The target is a YpoC-like domain-containing protein from Bacillus benzoevorans: MMKEQRITFFLDEWEKVKDELHGRFSKREQNDVPELMKKGIALFYEMIFWCNKGSVEFSREELEQLDLKPINAVERLSFITSRPSNYHSYVQLTELFIELEKIFSKEQIMKKASKP

The starting binder is an antibody Fv: VH: DVQLQESGPSLVKPSQTLSLTCSVTGDSIEAFRWSWIRKFPGNRLEYMGYVFFLGVTNYNPSLKSRISITRDTSKNQYYLDLNSVTTEDTATYYCANLYRGYWGQGTLVTVSA VL: DIVLTQSPATLSVTPGNSVSLSCRASQSEKGAYHWYQQKSHESPRLLIKFANKLASGIPSRFSGSGSGTDFTLSINSVETEDFGMYFCQQESLSRFTFGGGTKLEIK

A model of the two together, with the target as the first chain:
């Protein structure tokens, strides 16, 4: 199904961004961090809407209404977006991706278990 | 209904900057990838780049030293600046949302002395 | 960078006949492939998404197939309104690439 293949794509792209961010923080080089964080944030928004609606199209006001989302995702994304250079924001974004992947995996297992 | 409309000069002199505006109605430009594409004489299409959520951009590597794509979400517009143009930049320029399949009607820009 | 090679460059056909248009990618990439039609003096129109899914409002005589590096657009019983340019396009969220196009013209 195209839905699972697209999720793998999102996670692969996030891994590239995450590796670059890790390198920047390890070398204490902050110049590229805001732009890399913006890429990661945008990727997370696309992934969460894809998980819920099968579409990468989104609006921020629709985020609150999504069924499949990490706890407090709206507040956490707002905080991360306002502080893109902060190491804590990078950690939170990483956690959001992990949590979303777990939520999506559980949803797929539940759908398979309910089939005759 | 979503509509995209290109505007800007139809004639630009070599070495100048080509500047175009895409006005979008019927949807907010805040979230999606909003692209510029051009069609050369002879019907070849070239993807130029996009602007995306939070102002994230991505450009065709062949243009990266000359291109800038920006946006103004309060006006619901996004922009193309292509520096140091030559006659080889003569083309019809389109703004588009490729995921939704929306295109502007295109604007011909001629680069000549 | 990925290069999309479309063949043939020009295809002449009598209305009512069926045709297939080819798109070959220079490398197999994680991404999606789409097909566009552009008639004279019009903007491109999305025909096929994700290699084989018909876009909204597109007649069922259009279909797509393929995977990996080889993709095909098929038009069953070409109509006079179908003449024009056809482009394949590859997208990954960071990159978009068009093929060189195939001109479909009346024989």
């Amino acid at each position: 199904m195209m839905k699972e293949q697209r999720i793998t794509f999102f996670l692969d792209e996030w891994e590239k961004v995450k590796d670059e961010l890790h390198g920047r923080f390890s070398k204490r080089e902050q110049n590229d961090v805001p732009e890399l964080m913006k890429k990661g944030i945008a990727l997370f928004y696309e992934m969460i809407f894809w998980c819920n609606k099968g579409s990468v199209e989104f609006s921020r006001e629709e985020l609150e209404q999504l069924d499949l989302k990490p706890i407090n995702a709206v507040e956490r994304l707002s905080f991360i977006t306002s502080r893109p250079s902060n190491y804590h924001s990078y950690v939170q974004l990483t956690e959001l991706f992990i949590e979303l992947e777990k939520i999506f995996s559980k949803e797929q297992i539940m759908k398979k278990a309910s089939k005759p | 209904d979503v509509q995209l409309q290109e505007s800007g000069p139809s004639l630009v002199k070599p070495s100048q900057t080509l500047s175009l505006t895409c006005s979008v109605t019927g949807d907010s430009i805040e979230a999606f990838r909003w692209s510029w594409i051009r069609k050369f004489p002879g019907n070849r299409l070239e993807y130029m780049g996009y602007v995306f959520f939070l102002g994230v951009t991505n450009y065709n590597p062949s243009l990266k030293s000359r291109i800038s794509i920006t946006r103004d979400t309060s006006k619901n517009q996004y922009y193309l600046d292509l520096n140091s143009v030559t006659t080889e930049d003569t083309a019809t320029y389109y703004c588009a949302n490729l995921y939704r399949g929306y295109w502007g009607q295109g604007t011909l820009v001629t680069v000549s002395a | 960078d990925i290069v999309l090679t479309q063949s043939p460059a020009t295809l002449s056909v009598t209305p009512g006949n069926s045709v297939s248009l080819s798109c070959r990618a220079s490398q197999s990439e994680k991404g999606a492939y789409h097909w566009y039609q552009q008639k004279s003096h019009e903007s491109p129109r999305l025909l096929i998404k994700f290699a084989n899914k018909l876009a909204s409002g597109i007649p069922s005589r259009f279909s797509g197939s393929g995977s990996g590096t080889d993709f095909t657009l098929s038009i069953n019983s070409v109509e006079t309104e179908d003449f024009g340019m056809y482009f394949c396009q590859q997208e990954s969220l960071s990159r978009f690439t068009f093929g060189g196009g195939t001109k479909l013209e009346i024989k």

The site is mostly helical. The light chain faces the target around Arg6 and Phe9, while the heavy chain covers Lys38 to Glu46 and the loop around Phe58. Binder residues are labelled heavy or light, and all others are the target's. Numbering is sequential along each chain, not by an antibody scheme. All structures and binding effects here are computed rather than measured, and may be mistaken.

## Mutant 1

Q: Heavy Arg33 and light Glu91 form salt bridges with Glu46 and Arg6 respectively, while light Ala32 has no lasting contact. Do lysine in place of heavy Arg33, leucine in place of light Ala32 and aspartate in place of light Glu91 weaken binding?

A: No, predicted binding is stronger, and this becomes the running best. Both bridges survive, and the leucine rests against Arg6 and Phe9. Added burial may help, though the mutations are not separated here.

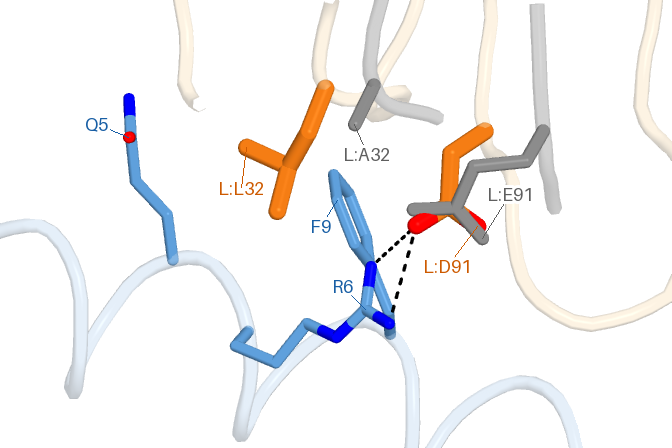
Leucine in place of light Ala32 and aspartate in place of light Glu91, near Arg6 and Phe9, with old side chains gray, new ones orange and target residues blue. Each close-up shows one of several predicted models, with close polar atoms joined by dashes; the text follows the consensus of the predictions, so the two can differ.

## Mutant 2

Q: Heavy Phe52 touches Ala42, Glu46 and Phe58, light Asp91 pairs with Arg6, and light Ser94 grazes Glu13. What happens with tryptophan, glutamate and asparagine in their respective places?

A: Predicted binding decreases. Tryptophan trades Phe58 for Leu43, glutamate still pairs with Arg6, and asparagine stays peripheral. Heavy Lys33 loses its bridge to Glu46, perhaps disturbed by the larger ring.

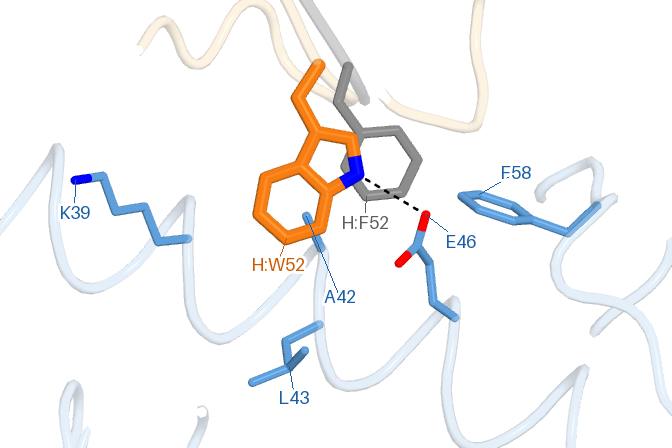
Tryptophan in place of heavy Phe52, near Ala42, Leu43, Glu46 and Phe58.

## Mutant 3

Q: Heavy Glu30 grazes Arg60, heavy Phe32 meets target Val56 and Glu57, heavy Phe53 contacts Ala42, Tyr45, Phe58 and Arg60, and light Asp91 pairs with Arg6. Should I expect a boost from aspartate, tryptophan, tyrosine and serine in their respective places?

A: No, expect a steep decline. Tyrosine keeps only Tyr45 and Phe58, and serine cannot form the salt bridge. Either loss could contribute.

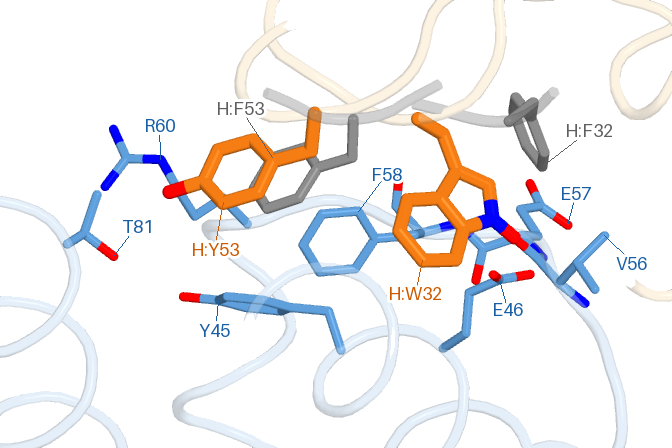
Tyrosine in place of heavy Phe53 and tryptophan in place of heavy Phe32, near Tyr45, Glu57 and Phe58.

## Mutant 4

Q: Light Leu93 lies against Arg6, Phe9, Phe10 and Glu13. Does glycine in its place improve on the running best?

A: Yes, modelled binding improves, and glycine is kept. It only brushes Arg6 and Phe9, but the heavy chain gains contacts with Phe58 and Arg60 while some others lapse. Removing the side chain may let the binder settle differently.

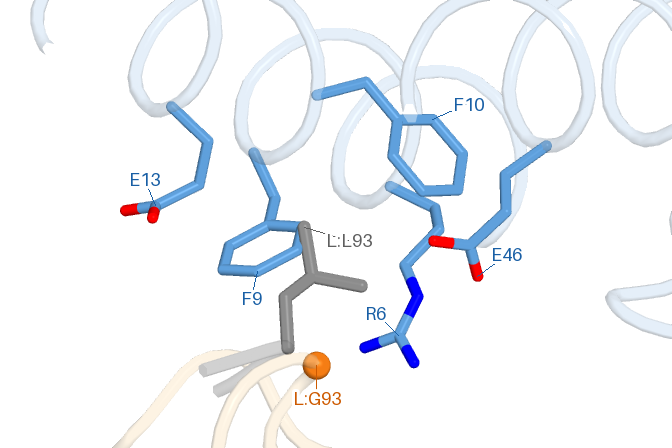
Glycine in place of light Leu93, near Arg6, Phe9, Phe10 and Glu13.

## Mutant 5

Q: Heavy Phe32 touches Glu57 and Phe58, heavy Phe52 touches Ala42, Glu46 and Phe58, and heavy Tyr99 touches target Val56 and Glu57. Are tryptophan, tyrosine and phenylalanine tolerated in their respective places?

A: No, much predicted affinity is lost, although all three stay aromatic. The complex cannot be modelled reliably, so contacts offer no explanation.

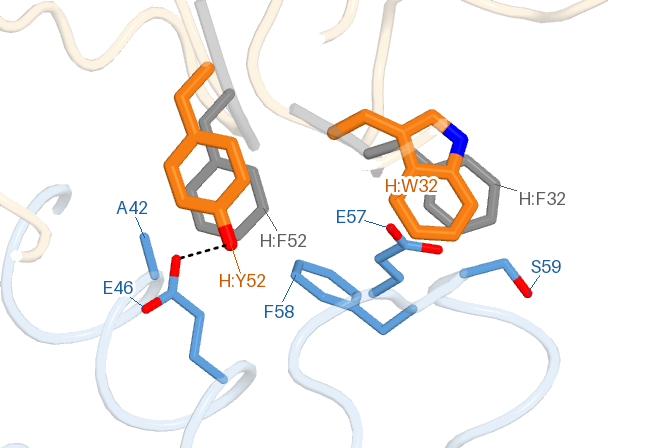
Tyrosine in place of heavy Phe52 and tryptophan in place of heavy Phe32, near Ala42, Glu46, Glu57 and Phe58.

## Mutant 6

Q: Heavy Ala31, heavy Phe32 and heavy Tyr99 together cover target Val56 to Phe58, while light Lys30 skims Gln5 and Arg6. Would asparagine, glycine, asparagine and tyrosine in their respective places leave binding unaffected?

A: No, computed binding rises, and all four join the running best. Light Tyr30 lies against Gln5, Thr8 and Phe9, and hydrogen-bonds to Asp12 and, through its backbone, Arg6. The heavy contacts become lighter. The tyrosine plausibly helps, but is not tested alone.

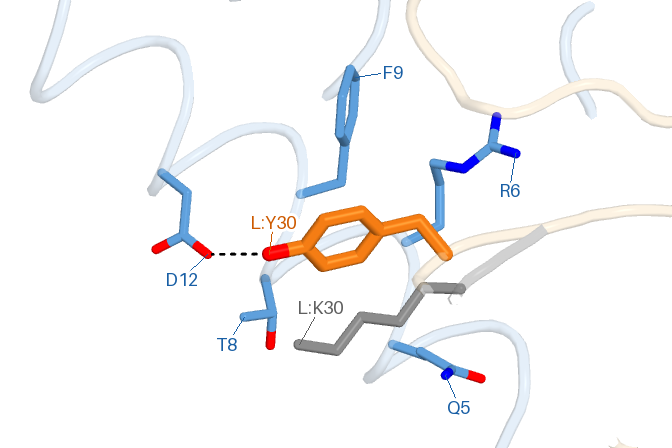
Tyrosine in place of light Lys30, near Gln5, Arg6, Thr8, Phe9 and Asp12.

## Mutant 7

Q: Heavy Leu54 rests on Lys38 and Ile41, light Gly31 grazes Arg6, and light Ser94 grazes Phe9 and Glu13. Do valine, tyrosine and methionine in their respective places weaken binding?

A: Yes, predicted binding is far weaker. Valine loses Lys38, tyrosine finds no stable partner, and methionine reaches Phe9 and Leu43. Valine's shorter reach or the added light-chain bulk may be responsible.

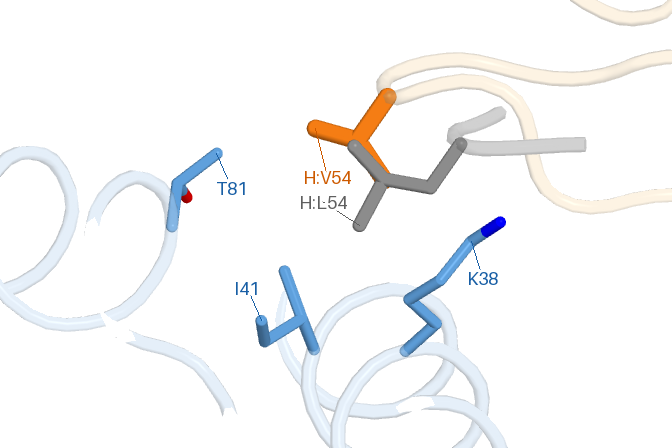
Valine in place of heavy Leu54, near Lys38 and Ile41.

## Mutant 8

Q: Light Gly93 only brushes Arg6 and Phe9. What happens with leucine back in its place?

A: Modelled binding decreases. Leucine contacts Arg6, Phe9 and Phe10, but light Tyr30 loses Thr8 and its bond to Asp12, and light Phe50 loses target Trp50. Bulk here seems to compromise the fit elsewhere.

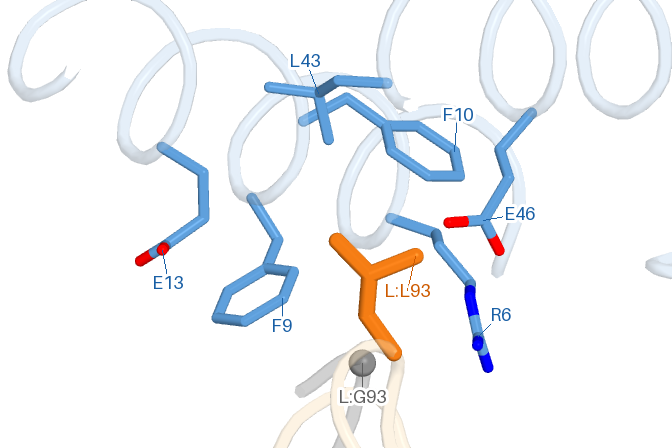
Leucine in place of light Gly93, near Arg6, Phe9 and Phe10.

## Mutant 9

Q: Heavy Glu30 has no stable partner, heavy Leu54 meets Lys38 and Ile41, and light Tyr30 spans Gln5 to Asp12. Should I expect a boost from tyrosine, proline and histidine in their respective places?

A: No, expect a large decline. The new tyrosine reaches Arg60 and proline adds Ala42, but heavy Phe53 loses Phe58 and Arg60, and histidine misses Asp12. Proline may distort the loop carrying heavy Phe53.

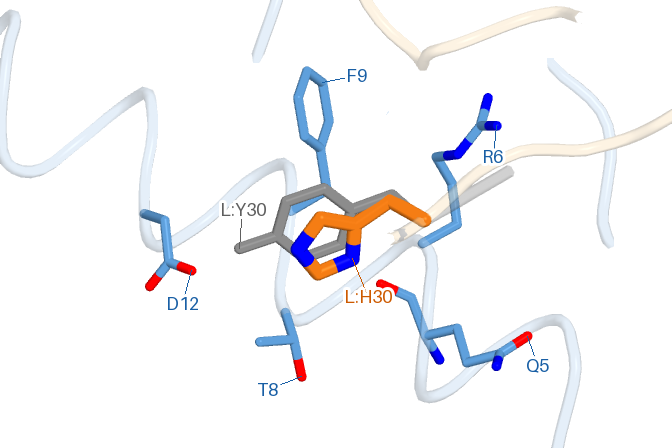
Histidine in place of light Tyr30, near Gln5, Thr8, Phe9 and Asp12.

## Mutant 10

Q: Light Asp91 holds Arg6 by a salt bridge and a backbone hydrogen bond. Does glutamate in its place improve on the running best?

A: No, predicted binding declines. The bridge persists, but Arg6 exchanges backbone bonds from light Asp91 and light Tyr30 for one from light Gly93, and sits near the positive heavy Lys33. The longer acid probably positions Arg6 less favorably.

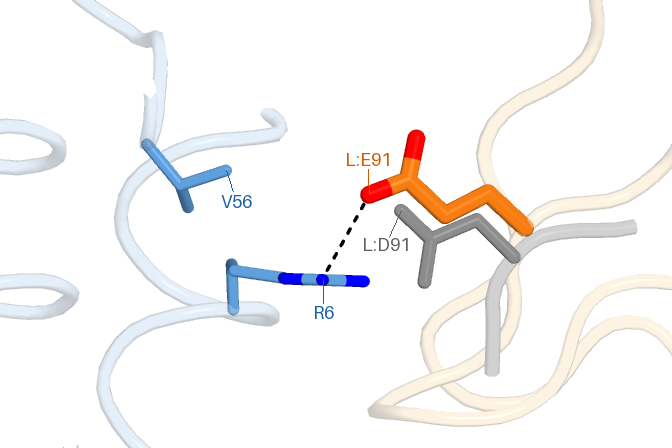
Glutamate in place of light Asp91, with target Arg6 and Val56.

## Mutant 11

Q: Is aspartate tolerated in place of light Gly93, which skims Arg6 and Phe9?

A: No, predicted affinity falls. Aspartate merely grazes Phe9, so the contacts explain little. Glycine's smallness or flexibility may be what suits this position.

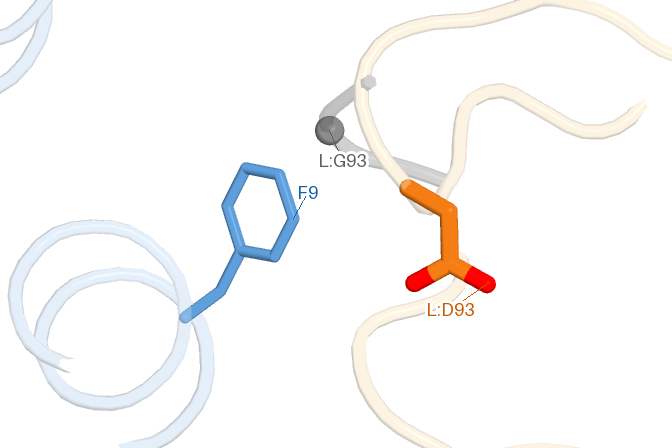
Aspartate in place of light Gly93, near Phe9, with the old binder laid onto the new pose.

## Mutant 12

Q: Heavy Asn99 touches target Val56, heavy Arg100 grazes Glu57 and Phe58, light Tyr30 spans Gln5 to Asp12, and light Asp91 holds Arg6. Would threonine, tyrosine, arginine and serine in their respective places leave binding unaffected?

A: No, computed binding drops sharply, and no dependable structure emerges. Removing an acid and adding positive charge near Arg6 is one possible cause.

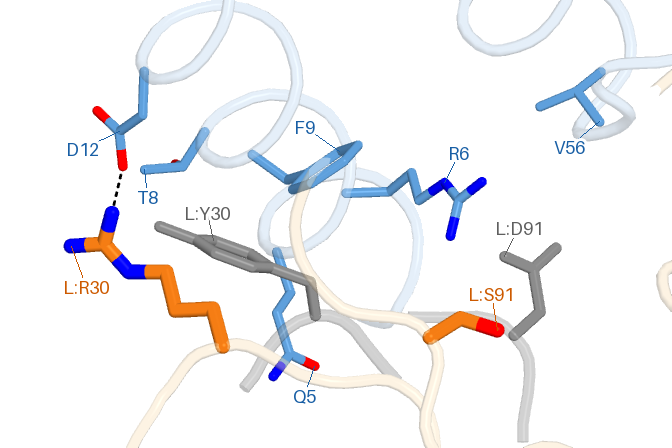
Arginine in place of light Tyr30 and serine in place of light Asp91, near Arg6, Phe9 and Asp12.

## Mutant 13

Q: Heavy Phe53 contacts Ala42, Tyr45, Phe58 and Arg60, heavy Leu54 meets Lys38 and Ile41, light Tyr30 spans Gln5 to Asp12, and light Gly93 skims Arg6 and Phe9. Do serine, phenylalanine, aspartate and isoleucine in their respective places weaken binding?

A: Yes, predicted binding is much weaker. Serine keeps only Phe58, although the new phenylalanine takes over the old ring's partners. Aspartate hardly reaches Phe9 and may be repelled by Asp12, while isoleucine makes the same contacts as the unfavorable leucine in mutant 8.

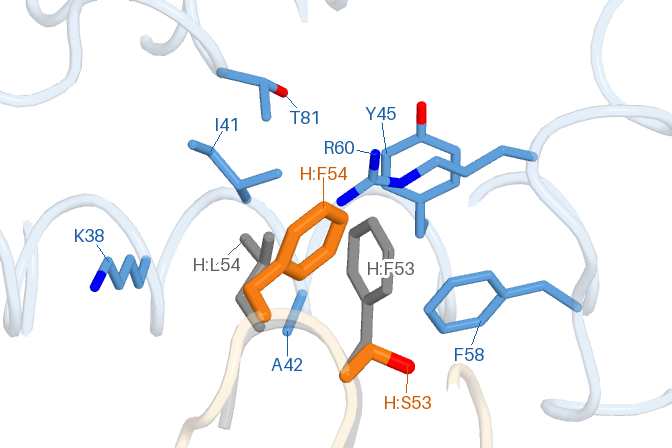
Phenylalanine in place of heavy Leu54 and serine in place of heavy Phe53, near Ile41, Tyr45, Phe58 and Arg60.

## Mutant 14

Q: Heavy Leu54 meets Lys38 and Ile41, light Ser28 grazes Gln5, light Leu32 contacts Met2, Arg6 and Trp50, and light Gly93 skims Arg6 and Phe9. What happens with phenylalanine, asparagine, arginine and arginine in their respective places?

A: Modelled binding decreases greatly, and the binder cannot be placed with confidence. Two arginines near Arg6 might repel it.

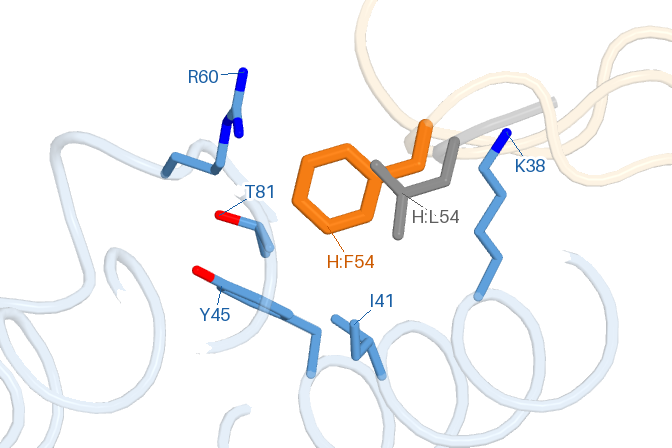
Phenylalanine in place of heavy Leu54, near Lys38, Ile41 and Tyr45.

## Mutant 15

Q: Heavy Phe52 rests on Ala42 and Glu46. Should I expect methionine in its place to boost binding?

A: No, expect little change, and the running best keeps phenylalanine. Methionine covers the same residues, suggesting that nonpolar packing matters more here than a ring.

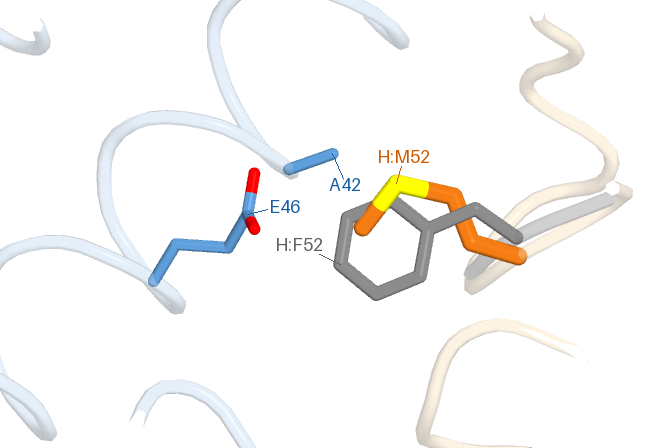
Methionine in place of heavy Phe52, near Ala42 and Glu46.

## Mutant 16

Q: Heavy Val56 lies against Lys38 and Lys39. Does histidine in its place improve on the running best?

A: No, predicted binding declines. Histidine retains only Lys39. Compact, nonpolar valine probably fits the lysines' hydrocarbon stems better.

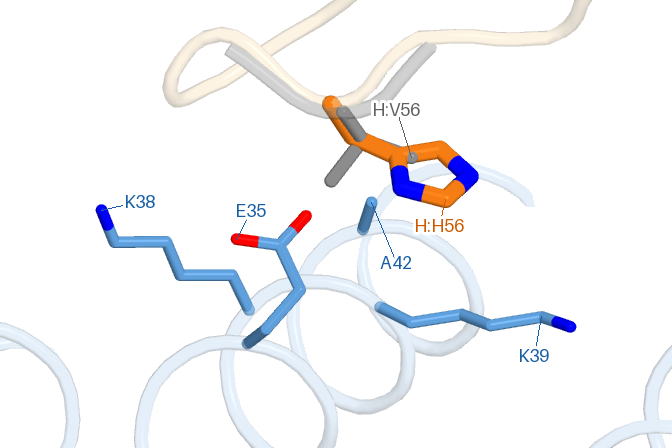
Histidine in place of heavy Val56, near Lys38 and Lys39.

## What this target wants

The best design is mutant 6, which also carries the mutations of mutants 1 and 4 and is predicted to bind far better than the start: VH: DVQLQESGPSLVKPSQTLSLTCSVTGDSIENGKWSWIRKFPGNRLEYMGYVFFLGVTNYNPSLKSRISITRDTSKNQYYLDLNSVTTEDTATYYCANLNRGYWGQGTLVTVSA VL: DIVLTQSPATLSVTPGNSVSLSCRASQSEYGLYHWYQQKSHESPRLLIKFANKLASGIPSRFSGSGSGTDFTLSINSVETEDFGMYFCQQDSGSRFTFGGGTKLEIK

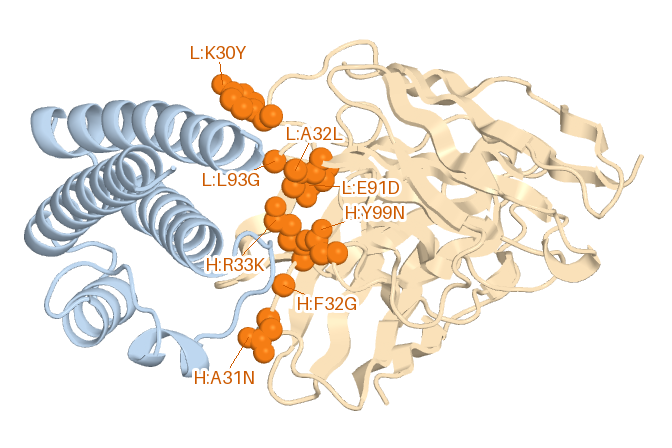
The whole final complex, with the target pale blue, the binder pale orange and side chains that differ from the start as orange spheres.

On the light chain, the predictions favor a close fit around Arg6, with light Asp91 rather than the longer glutamate, and light Gly93 rather than leucine or aspartate. Light Tyr30 lies along the helix to reach Asp12, and nonpolar light Leu32 joins light Phe50 against Met2 and Trp50, though the tyrosine and leucine are supported only by combined mutations.

On the heavy chain, the favored design pairs heavy Lys33 with Glu46 and seats the ring of heavy Phe53 among Ala42, Tyr45, Phe58 and Arg60. Aliphatic heavy Leu54 and heavy Val56 cover Lys38, Lys39 and Ile41, heavy Asn99 touches target Val56, and methionine serves about as well as heavy Phe52.

The predictions disfavor histidine in place of heavy Val56 and, less certainly because other mutations come along, replacing heavy Phe53 or light Tyr30, enlarging heavy Phe52, or making the surroundings of Arg6 more positive.